Scientist: The target is YcbG, an uncharacterized HTH-type transcriptional regulator from Bacillus subtilis: MYEGLEDLKVDTVNRKTLAKQVIERIVHLLSSGQLRAGDKLPTEMELMDILHVSRPVLREALSSLETLGVITRKTRGGTYFNDKIGMQPFSVMLALATDNLPAIIEARMALELGLVTIAAEKINEEELQRLQKTIDDIANSTDNHYGEADKEFHRIIALSANNPVVEGMIQSLLITHAKIDSQIPYRERDVTVEYHKKIYDALAKRDPYKAHYHMYEHLKFVRDKILKGMDEK

The starting minibinder is: NKMLDYHLETAENMDTPAGTFFILASMLTYAASHGEDGDKQLKKALKVVKKSSKKRPKDKKQYDLEADYLKLQVAQMKAIGVMN

In silico complex, binder last:
Amino acid sequence: MYEGLEDLKVDTVNRKTLAKQVIERIVHLLSSGQLRAGDKLPTEMELMDILHVSRPVLREALSSLETLGVITRKTRGGTYFNDKIGMQPFSVMLALATDNLPAIIEARMALELGLVTIAAEKINEEELQRLQKTIDDIANSTDNHYGEADKEFHRIIALSANNPVVEGMIQSLLITHAKIDSQIPYRERDVTVEYHKKIYDALAKRDPYKAHYHMYEHLKFVRDKILKGMDEK
Amino acid sequence: NKMLDYHLETAENMDTPAGTFFILASMLTYAASHGEDGDKQLKKALKVVKKSSKKRPKDKKQYDLEADYLKLQVAQMKAIGVMN
């Protein structure tokens, strides 16, 4: 029951909700086959007319899509769907999950699980040496460099899966890292080193099942820690 | 292929539509890397999307979009010759 303005908690009108709807409509042009990868989008004026949205809302949606690699703006002529194969579905689904932390966490888990499986087959000796160095850096780091070494561990695994088919997965993963890392309430150095060593061992042995298993256990531990922190907020 | 089956099982156990999508997309990427039949693996992935949608009727719109994007992914990989 409303009692007065001083008792009212009023959320502001959320422009991000409108921008998300614009994202969904632009993505539908691609998913429906009306436009294809590399095709030019309607102009901003045309999109504003079609979607009945203001320029600031449209620009927010386009900026999000560009950041996620769904679209590219060309200096001399408009906005285009990215022409790289395999990239757009991942970026679009990530854009739709942006404000849903449990969804972003599961997206990261799924991306890393898929990439580590491929990495188990493709990672080379130089990349394994760099991966080991990140584990050593975590074990020996002070506070501020731990997070960077952790990011580099996951990045090396993702990039070792290198081929054009997985490029969209890799780009989507890099975007999720910053969002999730900022939500980690505390770090447990020895536990992280233990998980990373098990993943390293599986990669060195070319065992995609153990790589998947140990990566899942690691990411589940991180997820559970973040979700516990959400309950305290 | 055991790894493909493991991806399908993992997808069924995801709690969010996003998790379901990304693991199935990863499965199809893995399938492409191993010369698997794209249409066959897509059918398996879409069955999981349908099962997940039935478990979470409120997310049906998002699952429908995910199905379309998995189809798009396979079509794109076939067009560049990395999937059969």

Colleague: Every structure and binding effect we discuss is predicted by computation, not measured.

Scientist: What does S26M do in the binder's second helix?

Colleague: It is predicted to stabilize the complex, and this candidate becomes the incumbent. Serine only grazes the target, whereas methionine rests against target F90, G114 and M169. The longer, flexible side chain probably fills a nonpolar hollow that serine leaves open.

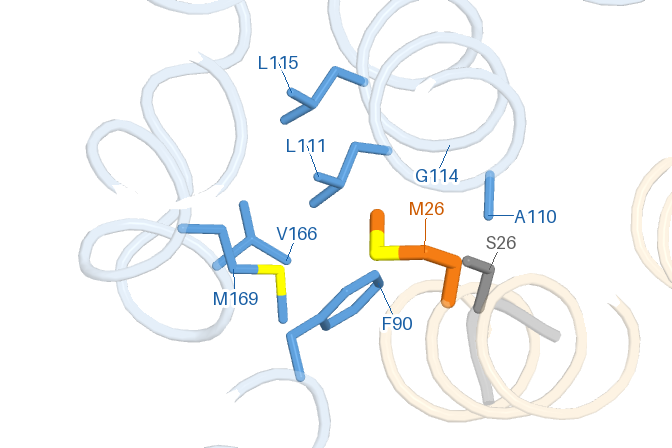
S26M near target F90, G114 and M169, with the old side chain gray, the new one orange and target residues blue. Throughout, dashed lines are the polar contacts of just the one model drawn; the text follows the consensus of the predictions, so the two can differ.

Scientist: What about adding M3W+D15H+T29L+E66V?

Colleague: The set is predicted to be neutral, so the incumbent stays. In the binder's first helix, W3 keeps target P208 and Y209 but loses T117 and H212. Binder H15 removes a charge repulsion with target E106, along with a salt bridge to R223. Binder L29 trades target V166 for I118, and V66 eases away from target M93. Gains and losses may cancel.

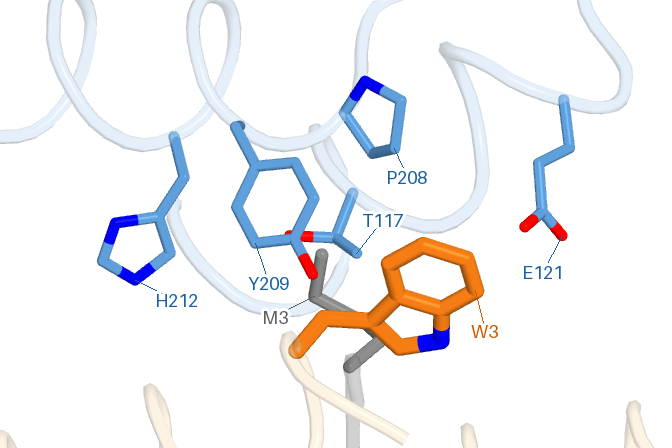
M3W beside target T117, P208, Y209 and H212.

Scientist: And M3Y+H34K?

Colleague: That pair is predicted to be strongly deleterious. Binder M3 lies against target T117, P208, Y209 and H212, of which tyrosine retains only P208. Binder K34 replaces histidine's hydrogen bond and packing with a salt bridge to target E121. Lost packing is a plausible cause, though neither swap is isolated.

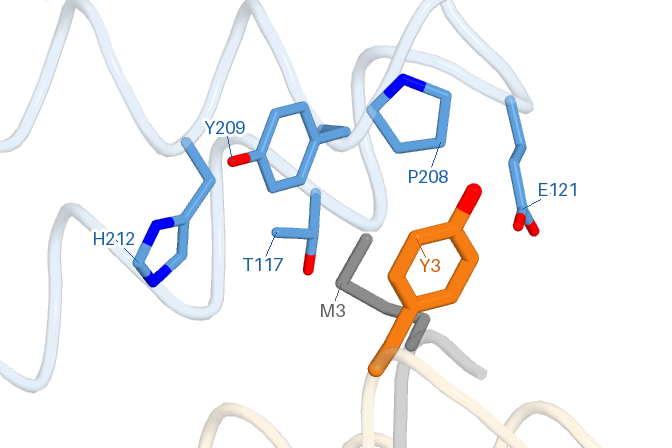
M3Y with target T117, P208, Y209 and H212.

Scientist: How does G19N fare?

Colleague: It is predicted to destabilize the complex severely. This glycine in the binder's second helix just brushes target E106, and with asparagine the binder cannot be placed reliably. There may be little room for a side chain, but there are no trustworthy new contacts to confirm that.

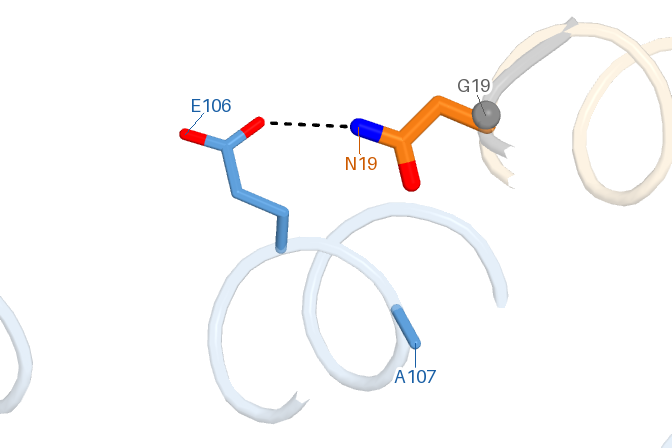
G19N near target E106 and A107, with the old binder laid onto the new pose.

Scientist: What happens with F22L+Q76L?

Colleague: The candidate is predicted to be harmful. The binder shifts, and L22 gives up target F90, M93 and L94 for P89, V92 and L111. In the fourth helix, binder L76 finds nonpolar partners but cannot make glutamine's hydrogen bonds to the target backbone at D83 and G86. Either change could be responsible.

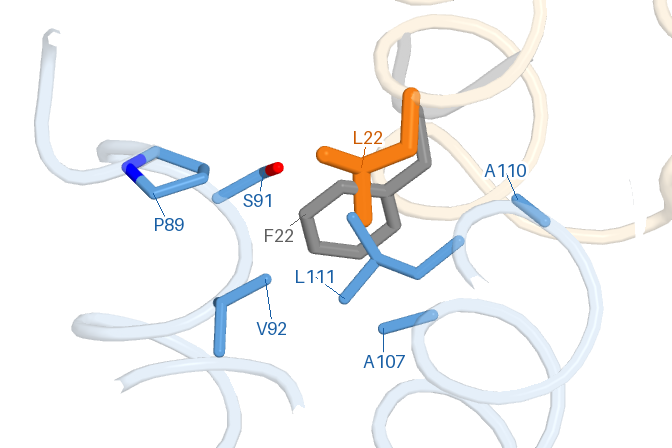
F22L near target P89, V92, A107 and L111, with the old binder laid onto the new pose.

Scientist: Consider T16F+F22W+H34N+L65F.

Colleague: Together they are predicted to be very harmful, and no dependable binding arrangement emerges. In the incumbent, the binder's loop residue T16 hydrogen-bonds to target E106, which a phenylalanine side chain cannot do. Binder positions 22 and 65, both against target M93, also grow bulkier, while H34, a partner of target E121, is replaced. Crowding is possible, but the cause is unresolved.

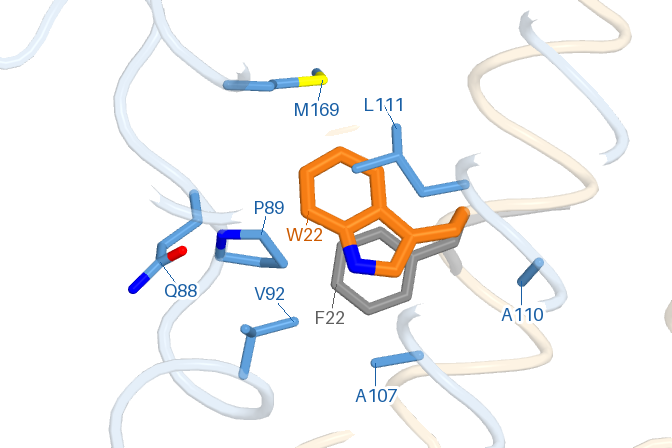
F22W near target P89, A107 and L111, with the old binder overlaid on the new pose.

Scientist: How about D15K+F21D+M26Q+Y30R?

Colleague: This is predicted to destabilize the complex greatly. The binder moves and forms polar contacts: K15 pairs with target D224, R30 pairs with target E121, and Q26 hydrogen-bonds to the target backbone. However, binder D21 loses phenylalanine's packing against target P89 and M93, and Q26 loses methionine's against target F90 and M169. The new bonds probably cannot repay the cost of burying polar groups on a greasy surface.

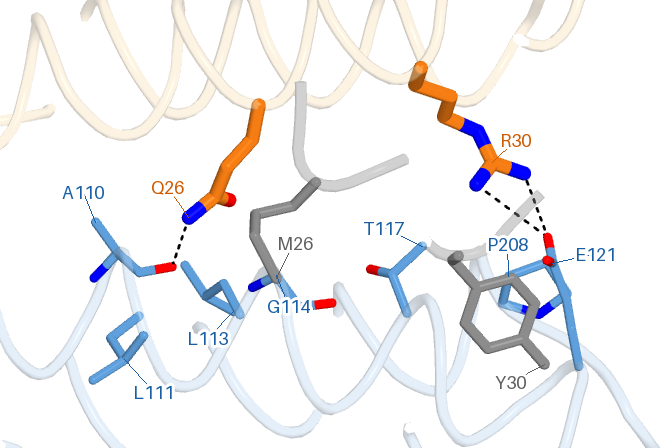
M26Q+Y30R with target A110, G114 and E121.

Scientist: What comes of M14F+F22L+M26S+Q73E?

Colleague: It is predicted to be deleterious. Binder F14 extends the loop's contact to target M109 and A110. Meanwhile, binder L22 loses target L94, S26 keeps only target M169, and E73 loses target G86. Thinner packing along the helices may outweigh the loop's gain.

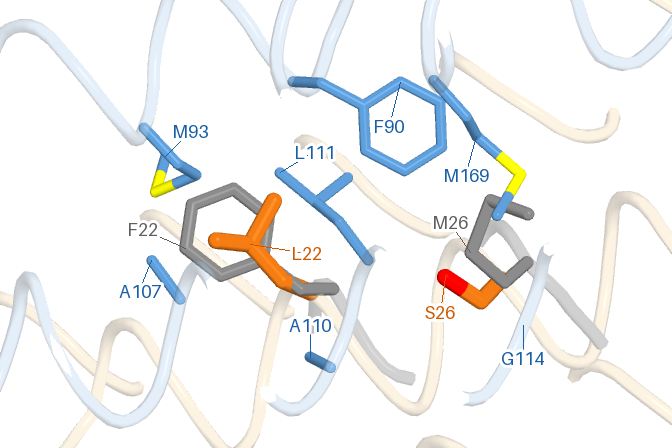
F22L+M26S among target F90, M93, A107 and M169.

Scientist: And Y69L+L72I, in the binder's fourth helix?

Colleague: The pair is predicted to be beneficial and joins S26M in the incumbent. Binder L69 holds target V92 and M93 while exchanging L30 for P89. Binder I72 moves from target G86 to L30 and S31. The two aliphatic side chains seem to share this patch better, though their contributions cannot be separated.

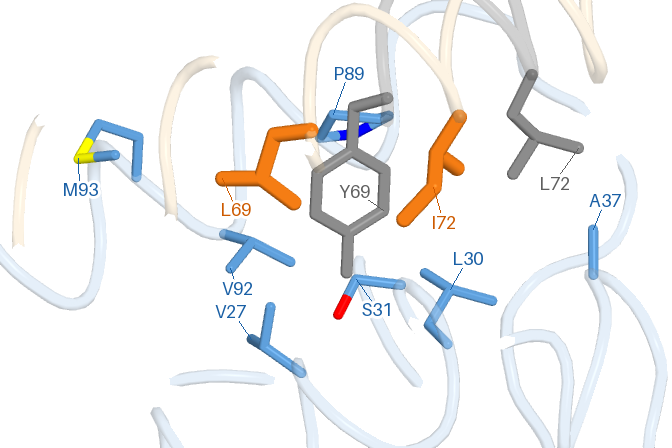
Y69L+L72I against target L30, S31, P89, V92 and M93.

Scientist: What does F22A+I23A+Q73E do to that design?

Colleague: It is predicted to be harmless, with no gain to carry forward. Binder A22 retains target A107 but loses F90, M93 and L94. Binder A23 scarcely reaches target A110, and position 73 stays marginal. New contacts elsewhere, including a hydrogen bond from binder Y6 to target H212, may compensate, but they don't fully explain this tolerance.

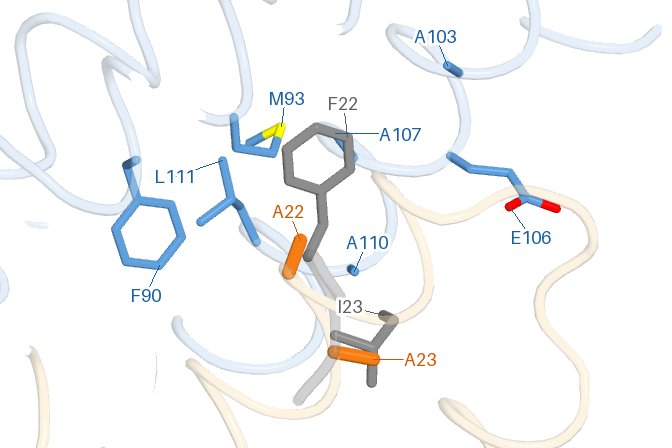
F22A+I23A near target F90, M93, A107 and A110.

Scientist: What about F21I+M26Y?

Colleague: Those swaps are predicted to be highly deleterious, leaving the binder's placement uncertain. In the incumbent, F21 covers target P89, F90 and M93, while M26 nestles among target F90, A110, L111, G114, L115 and M169. A rigid tyrosine may not fit that hollow, and losing the ring at binder position 21 could also matter.

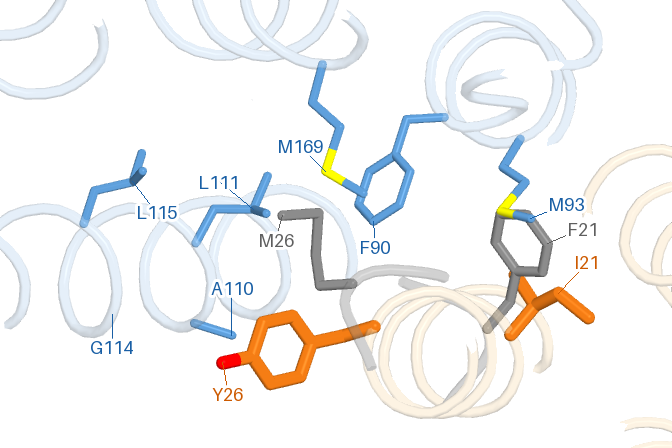
F21I+M26Y with target F90, M93, G114 and M169.

Scientist: And M14P+F22I+M26F?

Colleague: They are predicted to destabilize the complex sharply. Binder P14 nearly loses target E106, and I22 leaves target F90, M93 and L94. Binder F26 reaches target I118 but gives up F90, A110 and L111. The binder shifts as well, perhaps because of the ring at 26 or because proline constrains the loop.

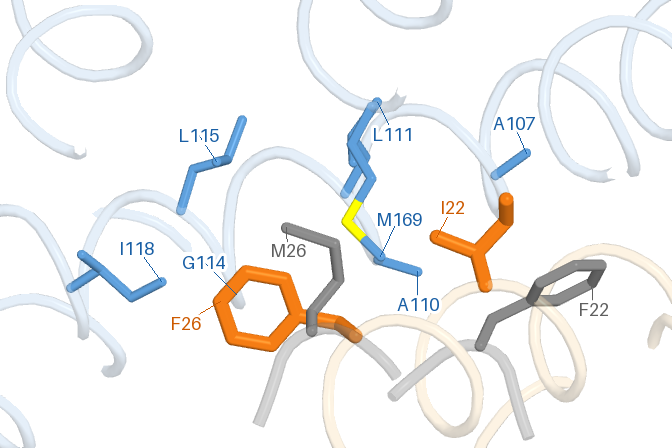
F22I+M26F beside target A107, L111, G114 and I118.

Scientist: What does H34N do alone?

Colleague: It is predicted to be neutral and is not kept. Histidine's hydrogen bond and packing with target E121 disappear, and asparagine finds no lasting partner. The binder resettles, with D68 forming a salt bridge to target K20. The histidine contact therefore looks dispensable here.

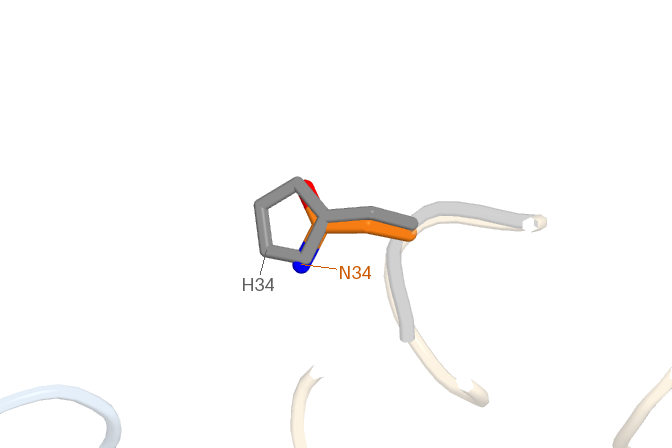
H34N with the old binder laid onto the new pose and no target residue close enough to draw.

Scientist: How does Y6H+I72D compare?

Colleague: That candidate is predicted to be harmful. Binder position 6 switches from target H212 to Y209, and D72 abandons isoleucine's packing against target L30 and S31. A short, charged side chain probably suits that patch poorly, although Y6H may contribute.

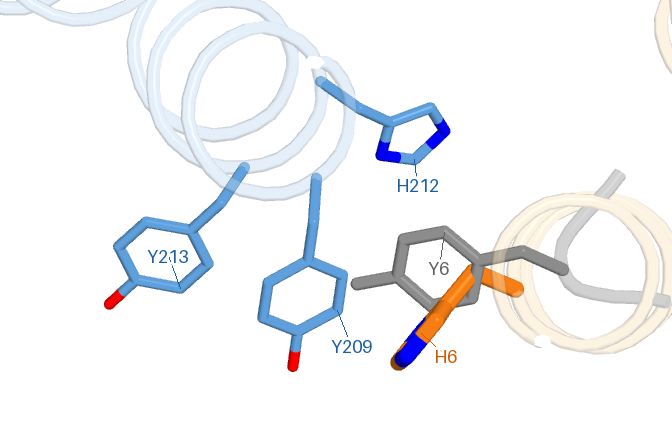
Y6H near target Y209, H212 and Y213.

Scientist: Take H7I+T29I+H34N+Q76L.

Colleague: The combination is predicted to be strongly deleterious. Binder I7 loses histidine's hydrogen bond to target T117, and N34 loses the one to target E121. Binder I29 still meets target V165, and L76 picks up target I85. Since H34N alone is tolerated, suspicion falls on the other swaps, or on losing both hydrogen bonds together.

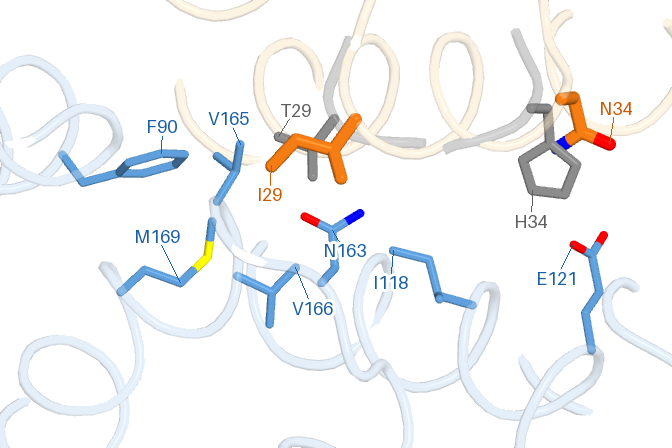
T29I+H34N with target I118, E121 and V165.

Scientist: What about Y6V+D15T+M26S+S33L?

Colleague: This set is predicted to be helpful, and all four swaps enter the incumbent. Binder T15 replaces a repulsive charge beside target E106 with a hydrogen bond, though the salt bridge to R223 goes. Binder L33 settles against target I118 and V165, where serine made little contact, and V6 retains target H212. Returning to S26 sacrifices packing that was favorable earlier, so the other swaps presumably more than compensate.

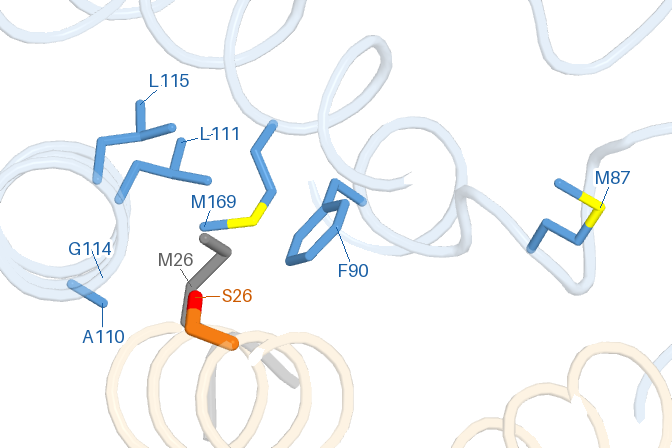
M26S among target F90, L111, G114 and M169.

Scientist: From there, what does V6I+T15H+G19H do?

Colleague: It is predicted to be very harmful. The swapped residues' contacts hardly explain why: binder I6 adds target Y209, H15 keeps the hydrogen bonds to target E106, and H19 only skims the surface. Nearby, binder A18 and I23 lose target A103 and L113, respectively. Given G19N, I suspect the loss of glycine.

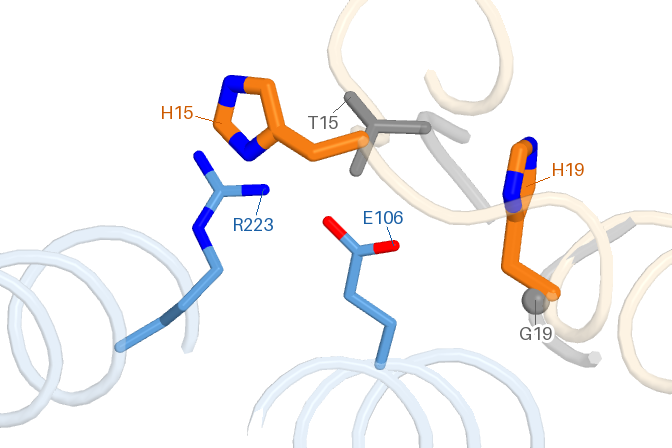
T15H+G19H near target E106 and R223.

Scientist: And V6T+T29F+V82I?

Colleague: They are predicted to leave the complex about as stable as before, so the incumbent stands. Binder F29 loses target V166 but spreads onto M87, P89 and F90. Binder T6 adds target Y209, and I82 adds target M87. Touching more of the target does not by itself improve the prediction.

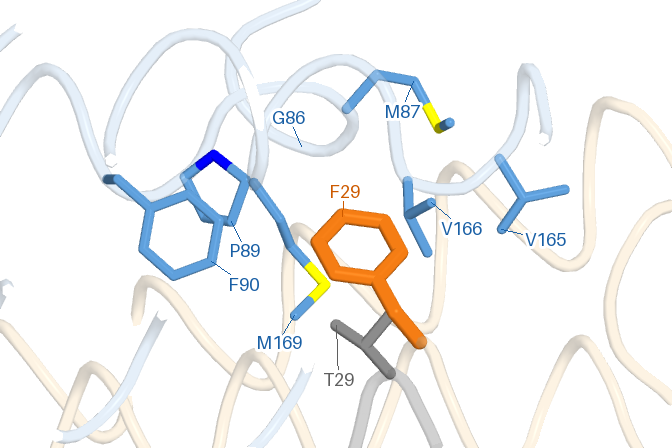
T29F with target M87, P89, F90, V165 and M169.

Scientist: How does F22L+I23M+K50E fare?

Colleague: It is predicted to be slightly beneficial and becomes the incumbent. Binder L22 keeps target F90, A107 and L111 while releasing M93 and L94. Binder M23 meets target A110 and L113, as isoleucine did, and position 50 in the third helix has no consistent target partner either way. Binder Y30 gains target I118, but nothing clearly accounts for the small improvement.

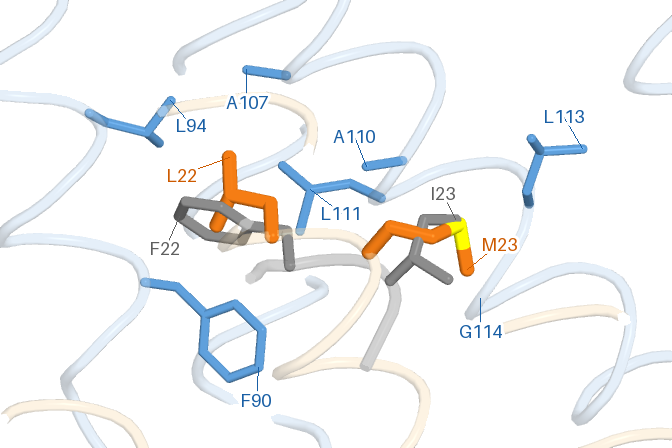
F22L+I23M beside target F90, A107, A110, L111 and L113.

Scientist: Which design is best overall?

Colleague: That incumbent, which is predicted to form a far more stable complex than the start. It carries Y6V+D15T+F22L+I23M+S33L+K50E+Y69L+L72I, with position 26 back to serine: NKMLDVHLETAENMTTPAGTFLMLASMLTYAALHGEDGDKQLKKALKVVEKSSKKRPKDKKQYDLEADLLKIQVAQMKAIGVMN

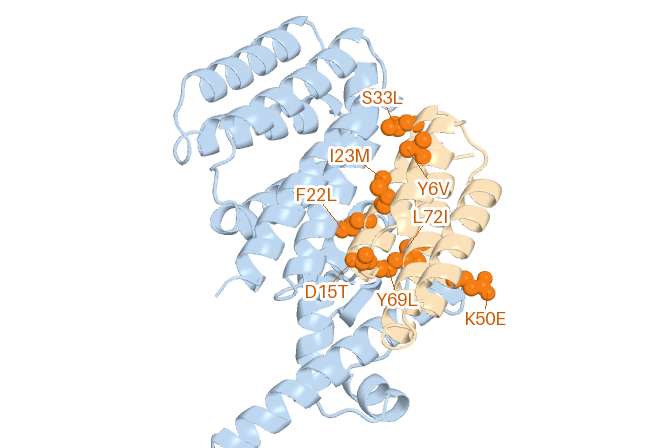
The whole final complex, with the target pale blue, the binder pale orange and side chains that differ from the start as orange spheres.

Scientist: So what does this target want from a binder?

Colleague: The predictions favor a largely nonpolar face on the binder's second helix: F21 against target P89 and M93, L22 and M23 around target A107 through L113, and L33 on target I118 and V165. Position 22 need not be aromatic, and 29 can accommodate larger nonpolar residues. In the fourth helix, they favor aliphatic side chains at 69 and 72, against target V92, L30 and S31.

Around that core, the favored design keeps binder M3 by target P208 and Y209, and H7 against target T117. Its uncharged threonines at 15 and 16 hydrogen-bond to target E106, and its Y30 to target E121.

Glycine is preferred at binder position 19, and methionine or serine at 26. Candidates with aromatics or glutamine at 26, or aspartate at 21 or 72, are predicted to bind less well. Those swaps always come with others, so avoiding them is a reasonable precaution rather than a firm rule.